# Reading an antibody interface on a helix-turn-helix protein

A phenylalanine sits on one of our target's helices, with aromatic side chains from both antibody chains gathered around it. The target is a helix-turn-helix DNA binding domain protein, and the binder is an antibody Fv. Every structure and outcome we discuss is a computed prediction, untested by experiment.

The target sequence: MPVRRSPWMNERAQLLVQYLAERHALVMTEEMARVHISGKLDMTAEFMGIGRQSAKMYINDDYVRRMADSFAGAVRDLQARSPRRGLRAVPDDD

The starting Fv: VH: QVQLVQSGAEVKKPGASVKVSCKASGYTFTEYFMHWVRQAPGQGLEWMGYISIEFNHTKYHQNFKDRVTMTRDTSISTAYMELSRLRSDDTAVYYCARPKGPFNSYFALAYWGQGTTVTVSS VL: DIVMSQSPSSLSASVGDRVTITCKSSQSLYYSYQRANALAWYQQKPGKSPKLLIYWASTRESGVPDRFSGSGSGTDFTLTISSLQPEDFATYYCQQGKRGFTFGQGTKLEIK

Predicted starting complex, target first:
Amino acid sequence: MPVRRSPWMNERAQLLVQYLAERHALVMTEEMARVHISGKLDMTAEFMGIGRQSAKMYINDDYVRRMADSFAGAVRDLQARSPRRGLRAVPDDD
Amino acid sequence: QVQLVQSGAEVKKPGASVKVSCKASGYTFTEYFMHWVRQAPGQGLEWMGYISIEFNHTKYHQNFKDRVTMTRDTSISTAYMELSRLRSDDTAVYYCARPKGPFNSYFALAYWGQGTTVTVSS
Amino acid sequence: DIVMSQSPSSLSASVGDRVTITCKSSQSLYYSYQRANALAWYQQKPGKSPKLLIYWASTRESGVPDRFSGSGSGTDFTLTISSLQPEDFATYYCQQGKRGFTFGQGTKLEIK
């Protein structure tokens, strides 16, 4: 699914890539980071019943850093169970 | 350890209001939503709404929208639910509940207060 | 609101039985990003707060015995207790988290 390239999106995607590399030694492409940021934005908007633009306030820098920590935990869990492409498995407690 | 400790039982007359408190400990209070759920005697669980502690945003179920107010005081890690214009069918146990996580498991209510019994009678 | 319908409303079973409880939602609970369904199961014993058993339809909460399992996708979900124990008599609720929050009406499980 194509993901828009905007300053807001690029900044969050770049932060996610950088933080995963520096803190968790994990490699993610900017394109995949945009998919994750977009996915969380859509989930937040739908769950809260608000517009996508309004939901952007919830996806701030601290959110992205905590999201990266949660993602790294999920990757470790998937590697312990199966080294397959199922990197999107339901994560452990955030 | 995550703990949610609620205020004590209340007896109210029809037309009054009740304000239930939920004091949180063992986690960063502002990072999680707080939900309120009630249960009338012999009945199922009824979701009332949530408050985003960080942003002070609320969403109320339509059945309570014009009578419920959810607030919080971050200085004492306490959430509140106030229900006004009480009637006898508001007699219930009222729970606060926190999700398992703020990101991927934000809908799964892993931690519950002990419940506050509110009795509305003439 | 997404409507959640549980069946049966109540059932009786013996220790050792395999028990299934079903939950149907009026709309799909699937999140494509998560590749998972926003569905949770709770157990509630008389006089106690509810206890989370299962989230994301099939993930067991920490400390929940492995005889409890969840399955299903989209609109149809099942909670299974593979070998019923005396401590399992309780009321069970499903709950959706796709759009806000809705509980099923509950299933009361009684031990024969």
């Amino acid at each position: 699914m194509p993901v828009r390239r905007s300053p807001w999106m690029n900044e969050r995607a770049q932060l996610l890539v950088q933080y995963l590399a520096e803190r968790h030694a994990l490699v993610m492409t900017e394109e995949m980071a945009r998919v994750h940021i977009s996915g969380k934005l859509d989930m937040t908007a739908e769950f809260m019943g608000i517009g996508r633009q309004s939901a952007k306030m919830y996806i701030n820098d601290d959110y992205v850093r905590r999201m990266a920590d949660s993602f790294a935990g999920a990757v470790r869990d998937l590697q312990a169970r199966s080294p397959r492409r199922g990197l999107r498995a339901v994560p452990d407690d955030d | 350890q995550v703990q949610l400790v609620q205020s004590g039982a209340e007896v109210k007359k029809p037309g009054a209001s009740v304000k239930v408190s939920c004091k949180a400990s063992g986690y960063t209070f502002t990072e999680y939503f707080m939900h309120w759920v009630r249960q009338a005697p012999g009945q199922g669980l009824e979701w009332m709404g949530y408050i985003s502690i960080e942003f002070n945003h609320t969403k109320y179920h339509q059945n309570f929208k014009d009578r419920v107010t959810m607030t919080r005081d971050t200085s004492i890690s306490t959430a509140y639910m106030e229900l006004s214009r009480l009637r006898s069918d508001d007699t219930a146990v009222y729970y606060c509940a926190r999700p398992k996580g703020p990101f991927n498991s934000y809908f799964a209510l892993a931690y519950w207060g002990q419940g506050t019994t509110v009795t509305v009678s003439s | 609101d997404i409507v959640m319908s549980q069946s049966p409303s109540s059932l009786s079973a013996s220790v050792g039985d395999r028990v299934t409880i079903t939950c149907k939602s009026s709309q799909s609970l699937y999140y494509s990003y998560q590749r998972a369904n926003a569905l949770a199961w709770y157990q509630q014993k008389p006089g106690k707060s509810p206890k989370l058993l299962i989230y994301w339809a099939s993930t067991r909460e920490s400390g929940v015995p492995d005889r409890f399992s969840g399955s299903g996708s989209g609109t149809d979900f099942t909670l299974t207790i593979s070998s019923l124990q005396p401590e399992d008599f309780a009321t069970y609720y499903c709950q959706q988290g796709k759009r806000g929050f809705t509980f099923g009406q509950g299933t009361k499980l009684e031990i024969k």

That phenylalanine is Phe47. Target residues carry no prefix, while H: and L: mark the antibody's heavy and light chains, each numbered sequentially. We compare each candidate with the parent sequence, the best design so far.

## Around Tyr58, His36 and the Phe47 backbone

We begin in CDR-H2 with H:His57Trp. The histidine rests against Met57 and Tyr58 and hydrogen bonds to the latter. Predicted affinity decreases sharply. No reliable bound structure emerges, so we can only suspect that the larger ring fails to replace that polar contact.

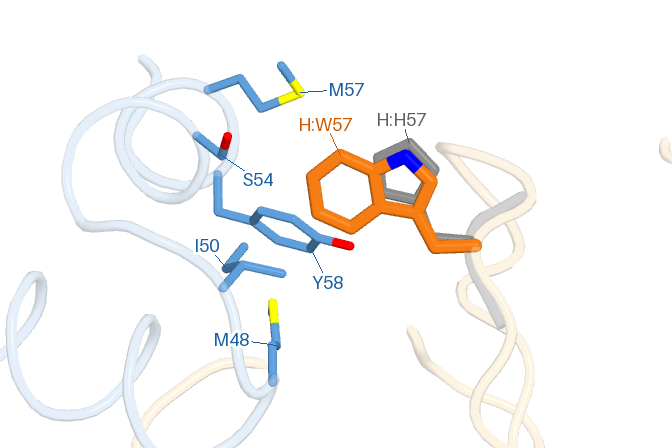
H:His57Trp near Met57 and Tyr58, with the old side chain gray, the new one orange and target residues blue. Here and below, any dashes link polar atoms that lie close in one sampled model; the description keeps to bonds found in a majority of the models.

In CDR-L1, L:Tyr33Asp replaces a tyrosine that hydrogen bonds to His36 and lies across His36, Gly39, Lys40 and Met43. The mutation is expected to reduce affinity. Aspartate touches only Gly39, and is probably too short to cover this face of the helix.

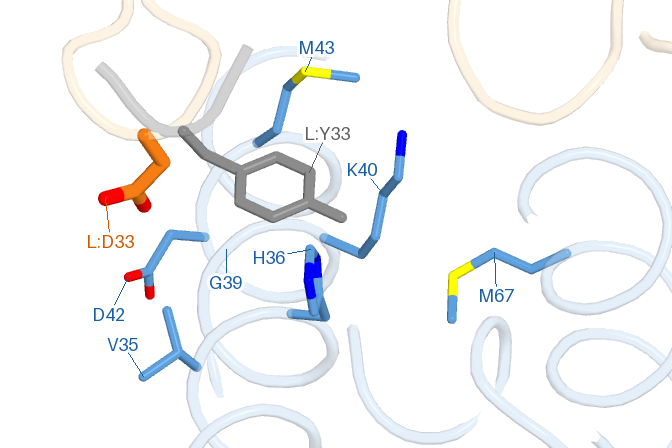
L:Tyr33Asp beside His36, Gly39, Lys40 and Met43.

Next is L:Gly100Arg in CDR-L3, where the glycine's backbone hydrogen bonds to the backbone of Phe47. Predicted affinity stays about level. Arginine keeps the same bond, which needs no side chain, and the parent sequence stands.

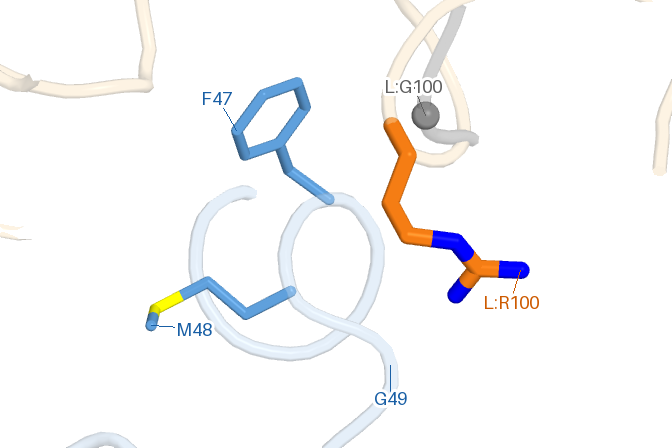
L:Gly100Arg with Phe47, Met48 and Gly49.

L:Tyr33Phe removes just the hydroxyl from the tyrosine that bonds to His36 and covers the neighboring helix surface. Here predicted affinity decreases steeply, and the complex cannot be modelled with confidence. Both replacements lack that hydroxyl, which suggests its hydrogen bond matters. The contacts do not explain why phenylalanine fares worse than aspartate.

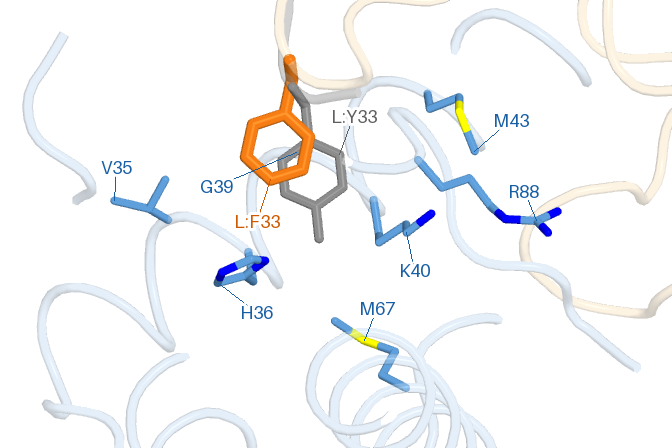
L:Tyr33Phe with His36, Gly39, Lys40 and Met43.

## From the acidic tail back to the helices

In CDR-H3, H:Gly101Arg changes a glycine that only grazes the target's terminal Asp93 and Asp94. Expected affinity is essentially unchanged. Yet arginine lies against both, hydrogen bonds to the Asp93 backbone and forms a salt bridge with Asp94. Chain ends are often mobile and well hydrated, so these contacts may be worth little.

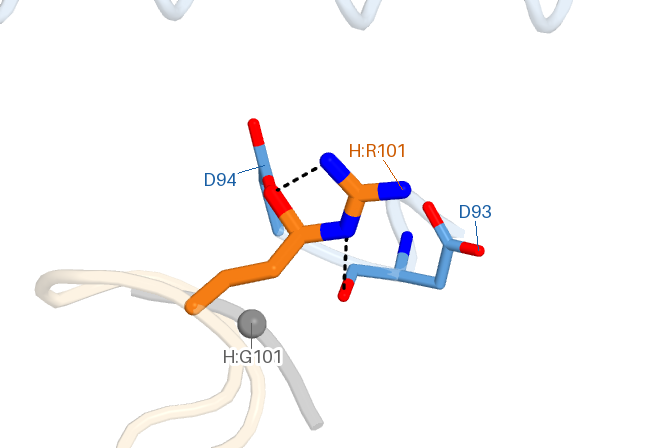
H:Gly101Arg next to Asp93 and Asp94.

H:His57Met puts a flexible side chain in place of the histidine that touches Met57 and bonds to Tyr58. Predicted affinity decreases. The methionine still meets both target residues but makes no hydrogen bond, so packing alone appears insufficient.

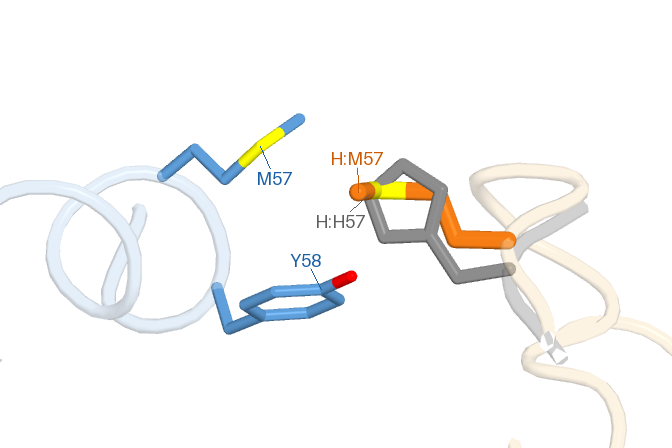
H:His57Met against the target's Met57 and Tyr58.

L:Ala36Ser adds a hydroxyl at a CDR-L1 position with no lasting target contact. We see no real change in predicted affinity. Serine also stays out of contact, and a salt bridge appearing elsewhere, between H:Glu31 and Arg66, brings no evident benefit.

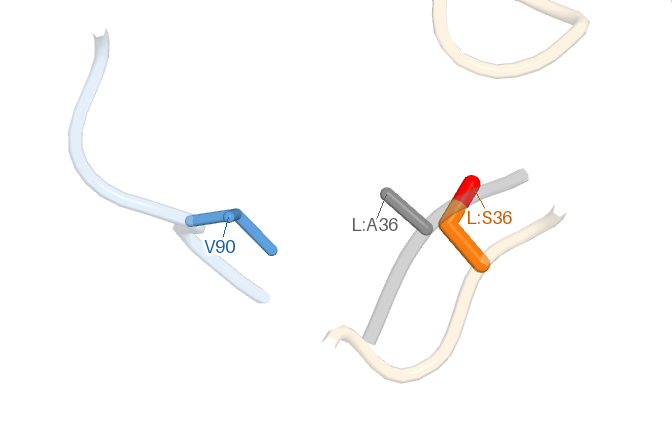
L:Ala36Ser shown with Val90.

## The patch around Phe47

With L:Gly100Phe we revisit the glycine that bonds to the Phe47 backbone. Predicted affinity holds steady. The bond survives, and the ring adds contact with Met48 and Gly49. As with arginine, the side chain seems to matter little while the backbone stays in place.

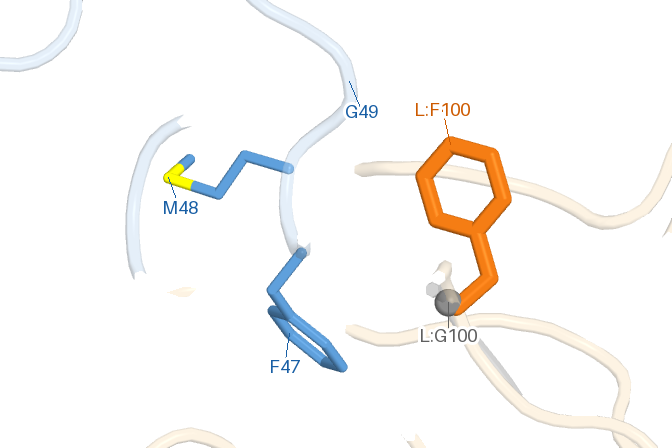
L:Gly100Phe beside Phe47, Met48 and Gly49.

One residue along, L:Phe101Leu replaces a ring that sits against Phe47. Predicted affinity increases, and this candidate becomes the parent sequence. Leucine still touches Phe47. Elsewhere, H:Glu54 gains a salt bridge with Arg66, H:Lys59 meets Met48, and H:Pro102 meets Asp93. Perhaps the smaller hydrophobic side chain lets the whole Fv settle more comfortably.

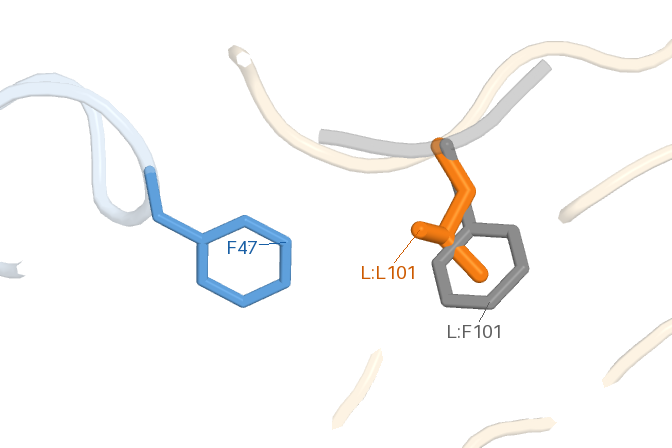
L:Phe101Leu against Phe47.

H:Phe107Tyr adds a hydroxyl to a CDR-H3 ring that just brushes Phe47. Expected affinity is much the same, so the mutation is left behind. Tyrosine is equally peripheral, which probably explains the indifference.

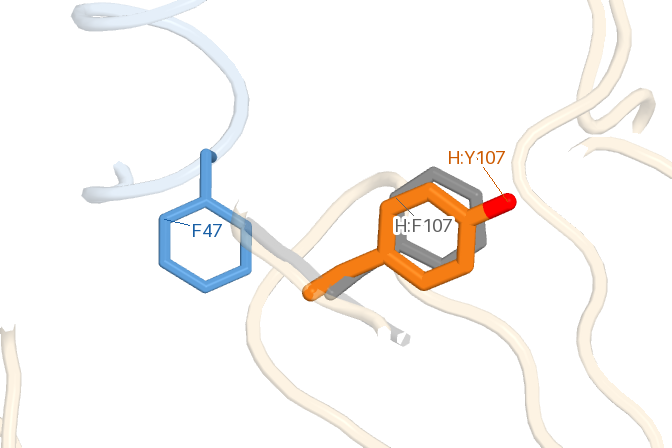
H:Phe107Tyr near Phe47.

## Facing Asp93 and Asp94

In CDR-H1, H:Tyr32Arg replaces a tyrosine in faint contact with Asp94. Predicted affinity hardly moves. Arginine only skims Asp93 and Asp94, while H:Ser105 gains a hydrogen bond to Asp93 and H:Glu54 loses its salt bridge with Arg66. Those changes may offset each other.

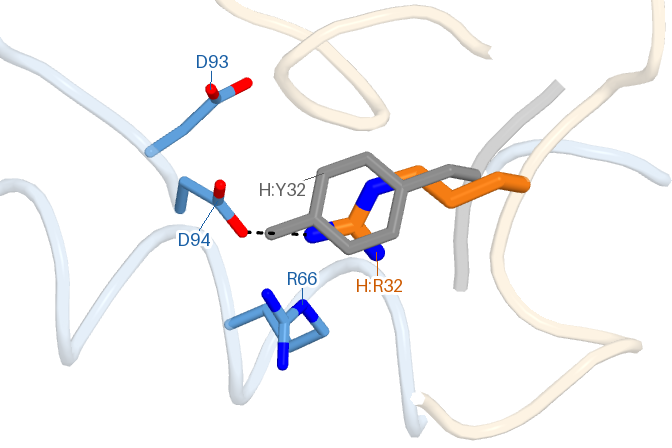
H:Tyr32Arg with Arg66, Asp93 and Asp94.

Now consider H:Gly101Asp, at the glycine that grazes those same terminal aspartates. This mutation is expected to enhance affinity, and we carry it forward. The new aspartate has no stable target contact, and H:Pro102 and H:Phe103 both let go of Asp93. Charge repulsion may push the tail away, though the contacts do not show why that would help. Together with the arginine result, it suggests that holding the tail is unnecessary.

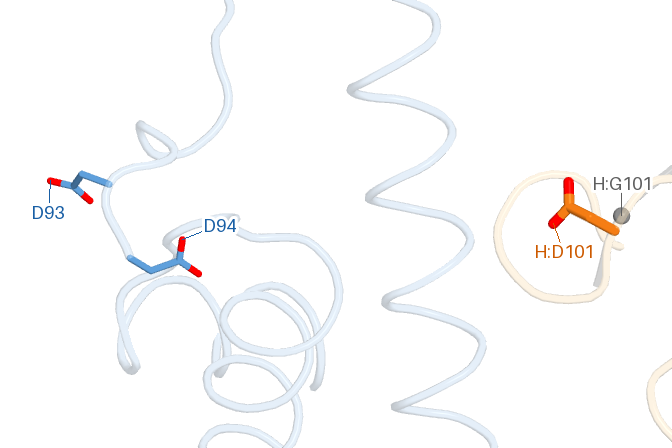
H:Gly101Asp shown with Asp93 and Asp94.

## Between Tyr58 and Glu46

We try H:His57Trp in this parent sequence, where the histidine both touches and hydrogen bonds to Tyr58. Predicted affinity decreases. This time we have a structure to inspect: tryptophan contacts Met48, Met57 and Tyr58, and H:Phe33 also reaches Tyr58. The broader packing apparently cannot make up for the missing hydrogen bond.

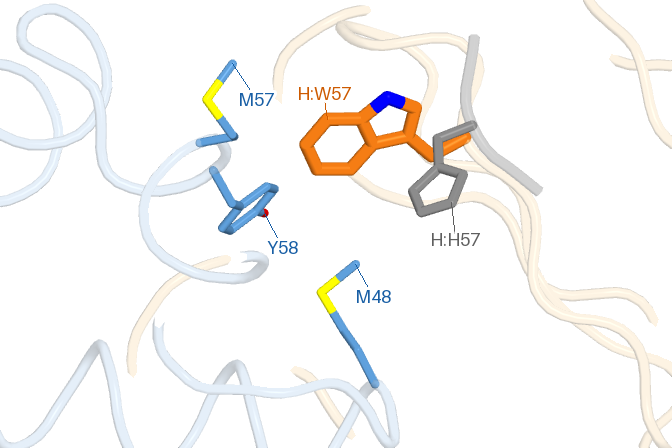
H:His57Trp among Met48, Met57 and Tyr58.

In CDR-L3, L:Arg99Asn replaces an arginine that forms a salt bridge with Glu46. The effect on predicted affinity is negligible, and arginine stays. Asparagine merely brushes Glu46, Phe47 and Gly49. Meanwhile, H:His57 meets Met48, L:Tyr31 meets Glu46, and H:Tyr106 hydrogen bonds to the Met43 backbone, possibly compensating for the lost charge pair.

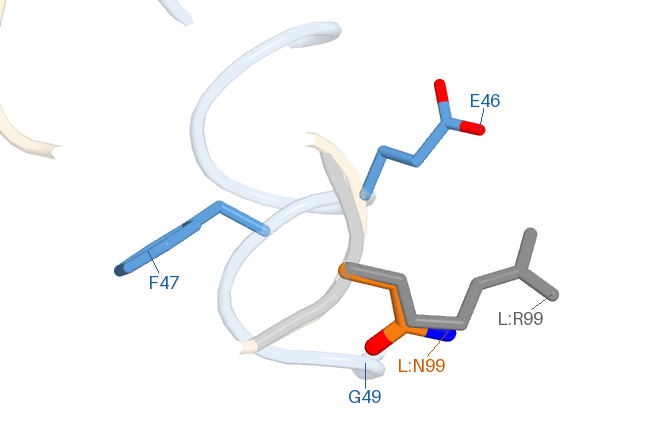
L:Arg99Asn near Glu46, Phe47 and Gly49.

H:Ser52Asn lengthens a CDR-H2 side chain that scarcely reaches Tyr58. Predicted affinity increases, giving us a new parent sequence. Asparagine makes only glancing contact with Met48 and Tyr58, while L:Tyr31 gains contact with Glu46 and H:Phe33 leaves Met48. A subtle loop adjustment is possible, but the contacts offer no clear explanation.

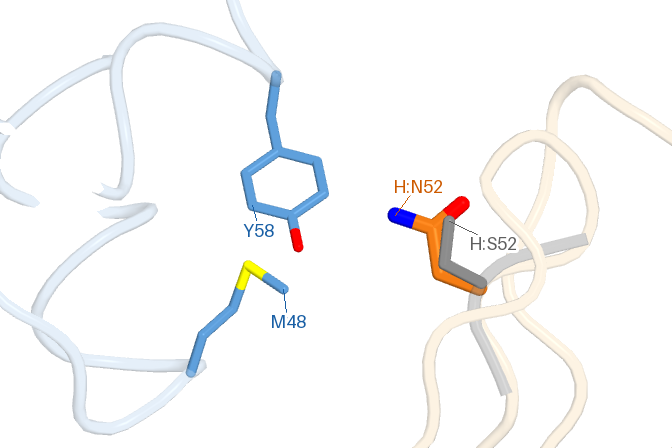
H:Ser52Asn beside Met48 and Tyr58.

In the same loop, H:Lys59Val replaces a lysine lying against Met48. The mutation is expected to reduce affinity. Valine hardly reaches the methionine, suggesting that lysine's long hydrocarbon stem supplies packing that a short, branched side chain cannot.

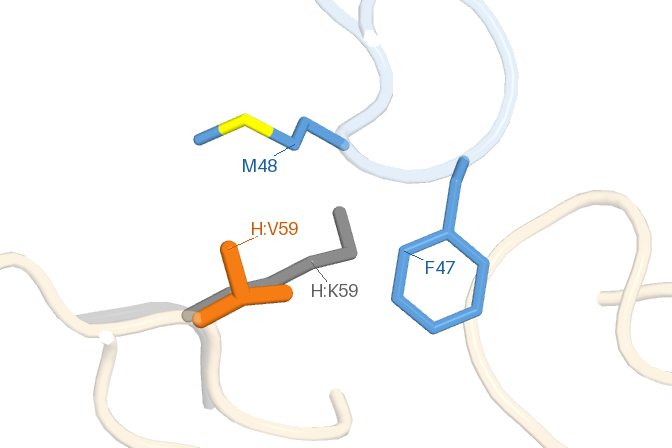
H:Lys59Val with Phe47 and Met48.

H:His57Phe substitutes a nonpolar ring for the histidine that contacts Met57 and bonds to Tyr58. Predicted affinity decreases. Phenylalanine leaves both partners and rests on Met48. Like methionine and tryptophan, it shows no hydrogen bond to Tyr58, the likeliest common cause of their losses.

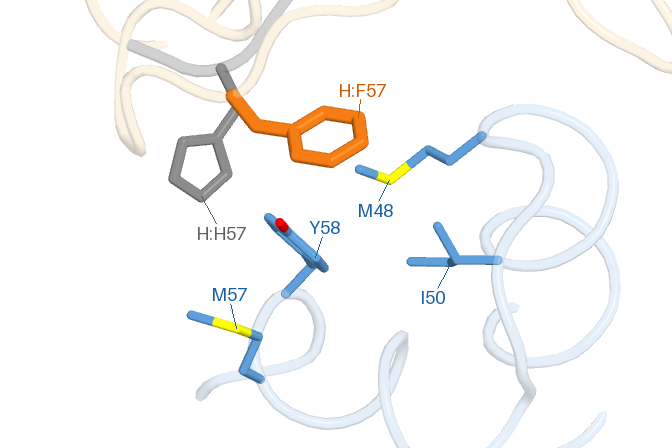
H:His57Phe with Met48, Met57 and Tyr58.

Over in CDR-L1, L:Tyr31Leu replaces a ring that leans on Met43 and Glu46. Expected affinity remains about the same, and the parent sequence is kept. Leucine makes no persistent target contact, so the tyrosine's packing seems dispensable.

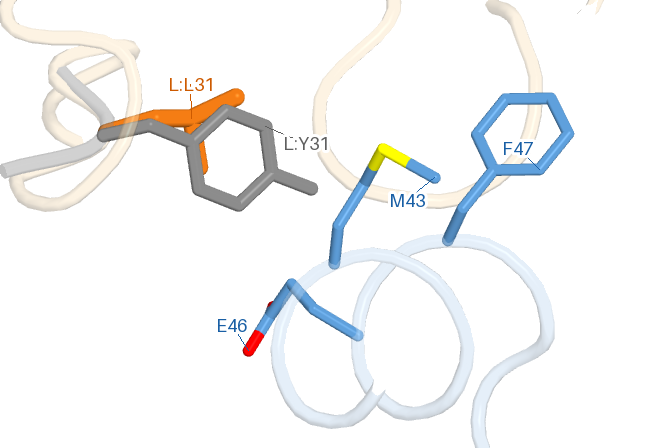
L:Tyr31Leu near Met43, Glu46 and Phe47.

## The interface as a whole

The best design carries L:Phe101Leu, H:Gly101Asp and H:Ser52Asn. Together they are expected to enhance affinity greatly over the start, and the interface is modelled with confidence.

Its sequence: VH: QVQLVQSGAEVKKPGASVKVSCKASGYTFTEYFMHWVRQAPGQGLEWMGYINIEFNHTKYHQNFKDRVTMTRDTSISTAYMELSRLRSDDTAVYYCARPKDPFNSYFALAYWGQGTTVTVSS VL: DIVMSQSPSSLSASVGDRVTITCKSSQSLYYSYQRANALAWYQQKPGKSPKLLIYWASTRESGVPDRFSGSGSGTDFTLTISSLQPEDFATYYCQQGKRGLTFGQGTKLEIK

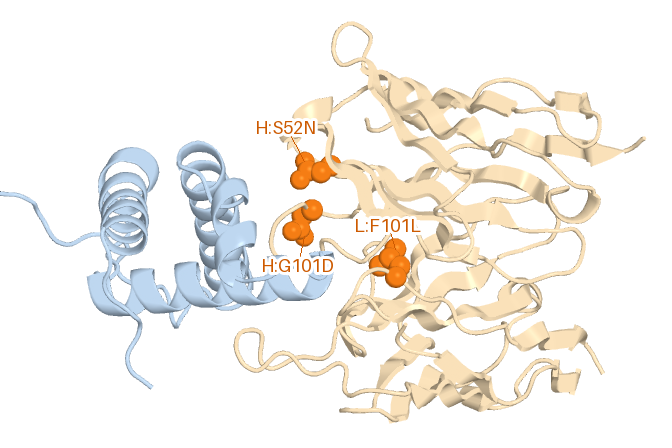
The whole final complex, with the target pale blue, the binder pale orange and the side chains that differ from the start as orange spheres.

So what does this target want? The predictions favor a hydrophobic cradle for Phe47, built from H:Phe33, H:Tyr50, H:Tyr106 and L:Leu101, with leucine preferred to phenylalanine at that last position. Around it, they favor rings that both pack and hydrogen bond: H:His57 for Tyr58, and L:Tyr33 for His36. They also prefer the reach of H:Lys59 toward Met48, along with H:Asn52 and H:Asp101, whose advantages remain unexplained.

In the modelled complex, H:Phe103 covers Tyr63, Arg66, Met67 and Ser70, H:Asn104 bonds to Lys40, and H:Glu54 pairs with Arg66, although no candidate tests those positions.

The predictions argue against giving up the hydrogen bonds to Tyr58 and His36, even for more packing, and against trading H:Lys59 for a short side chain like valine. They show no reward for adding bulk at L:Gly100 or for placing arginines beside the acidic tail.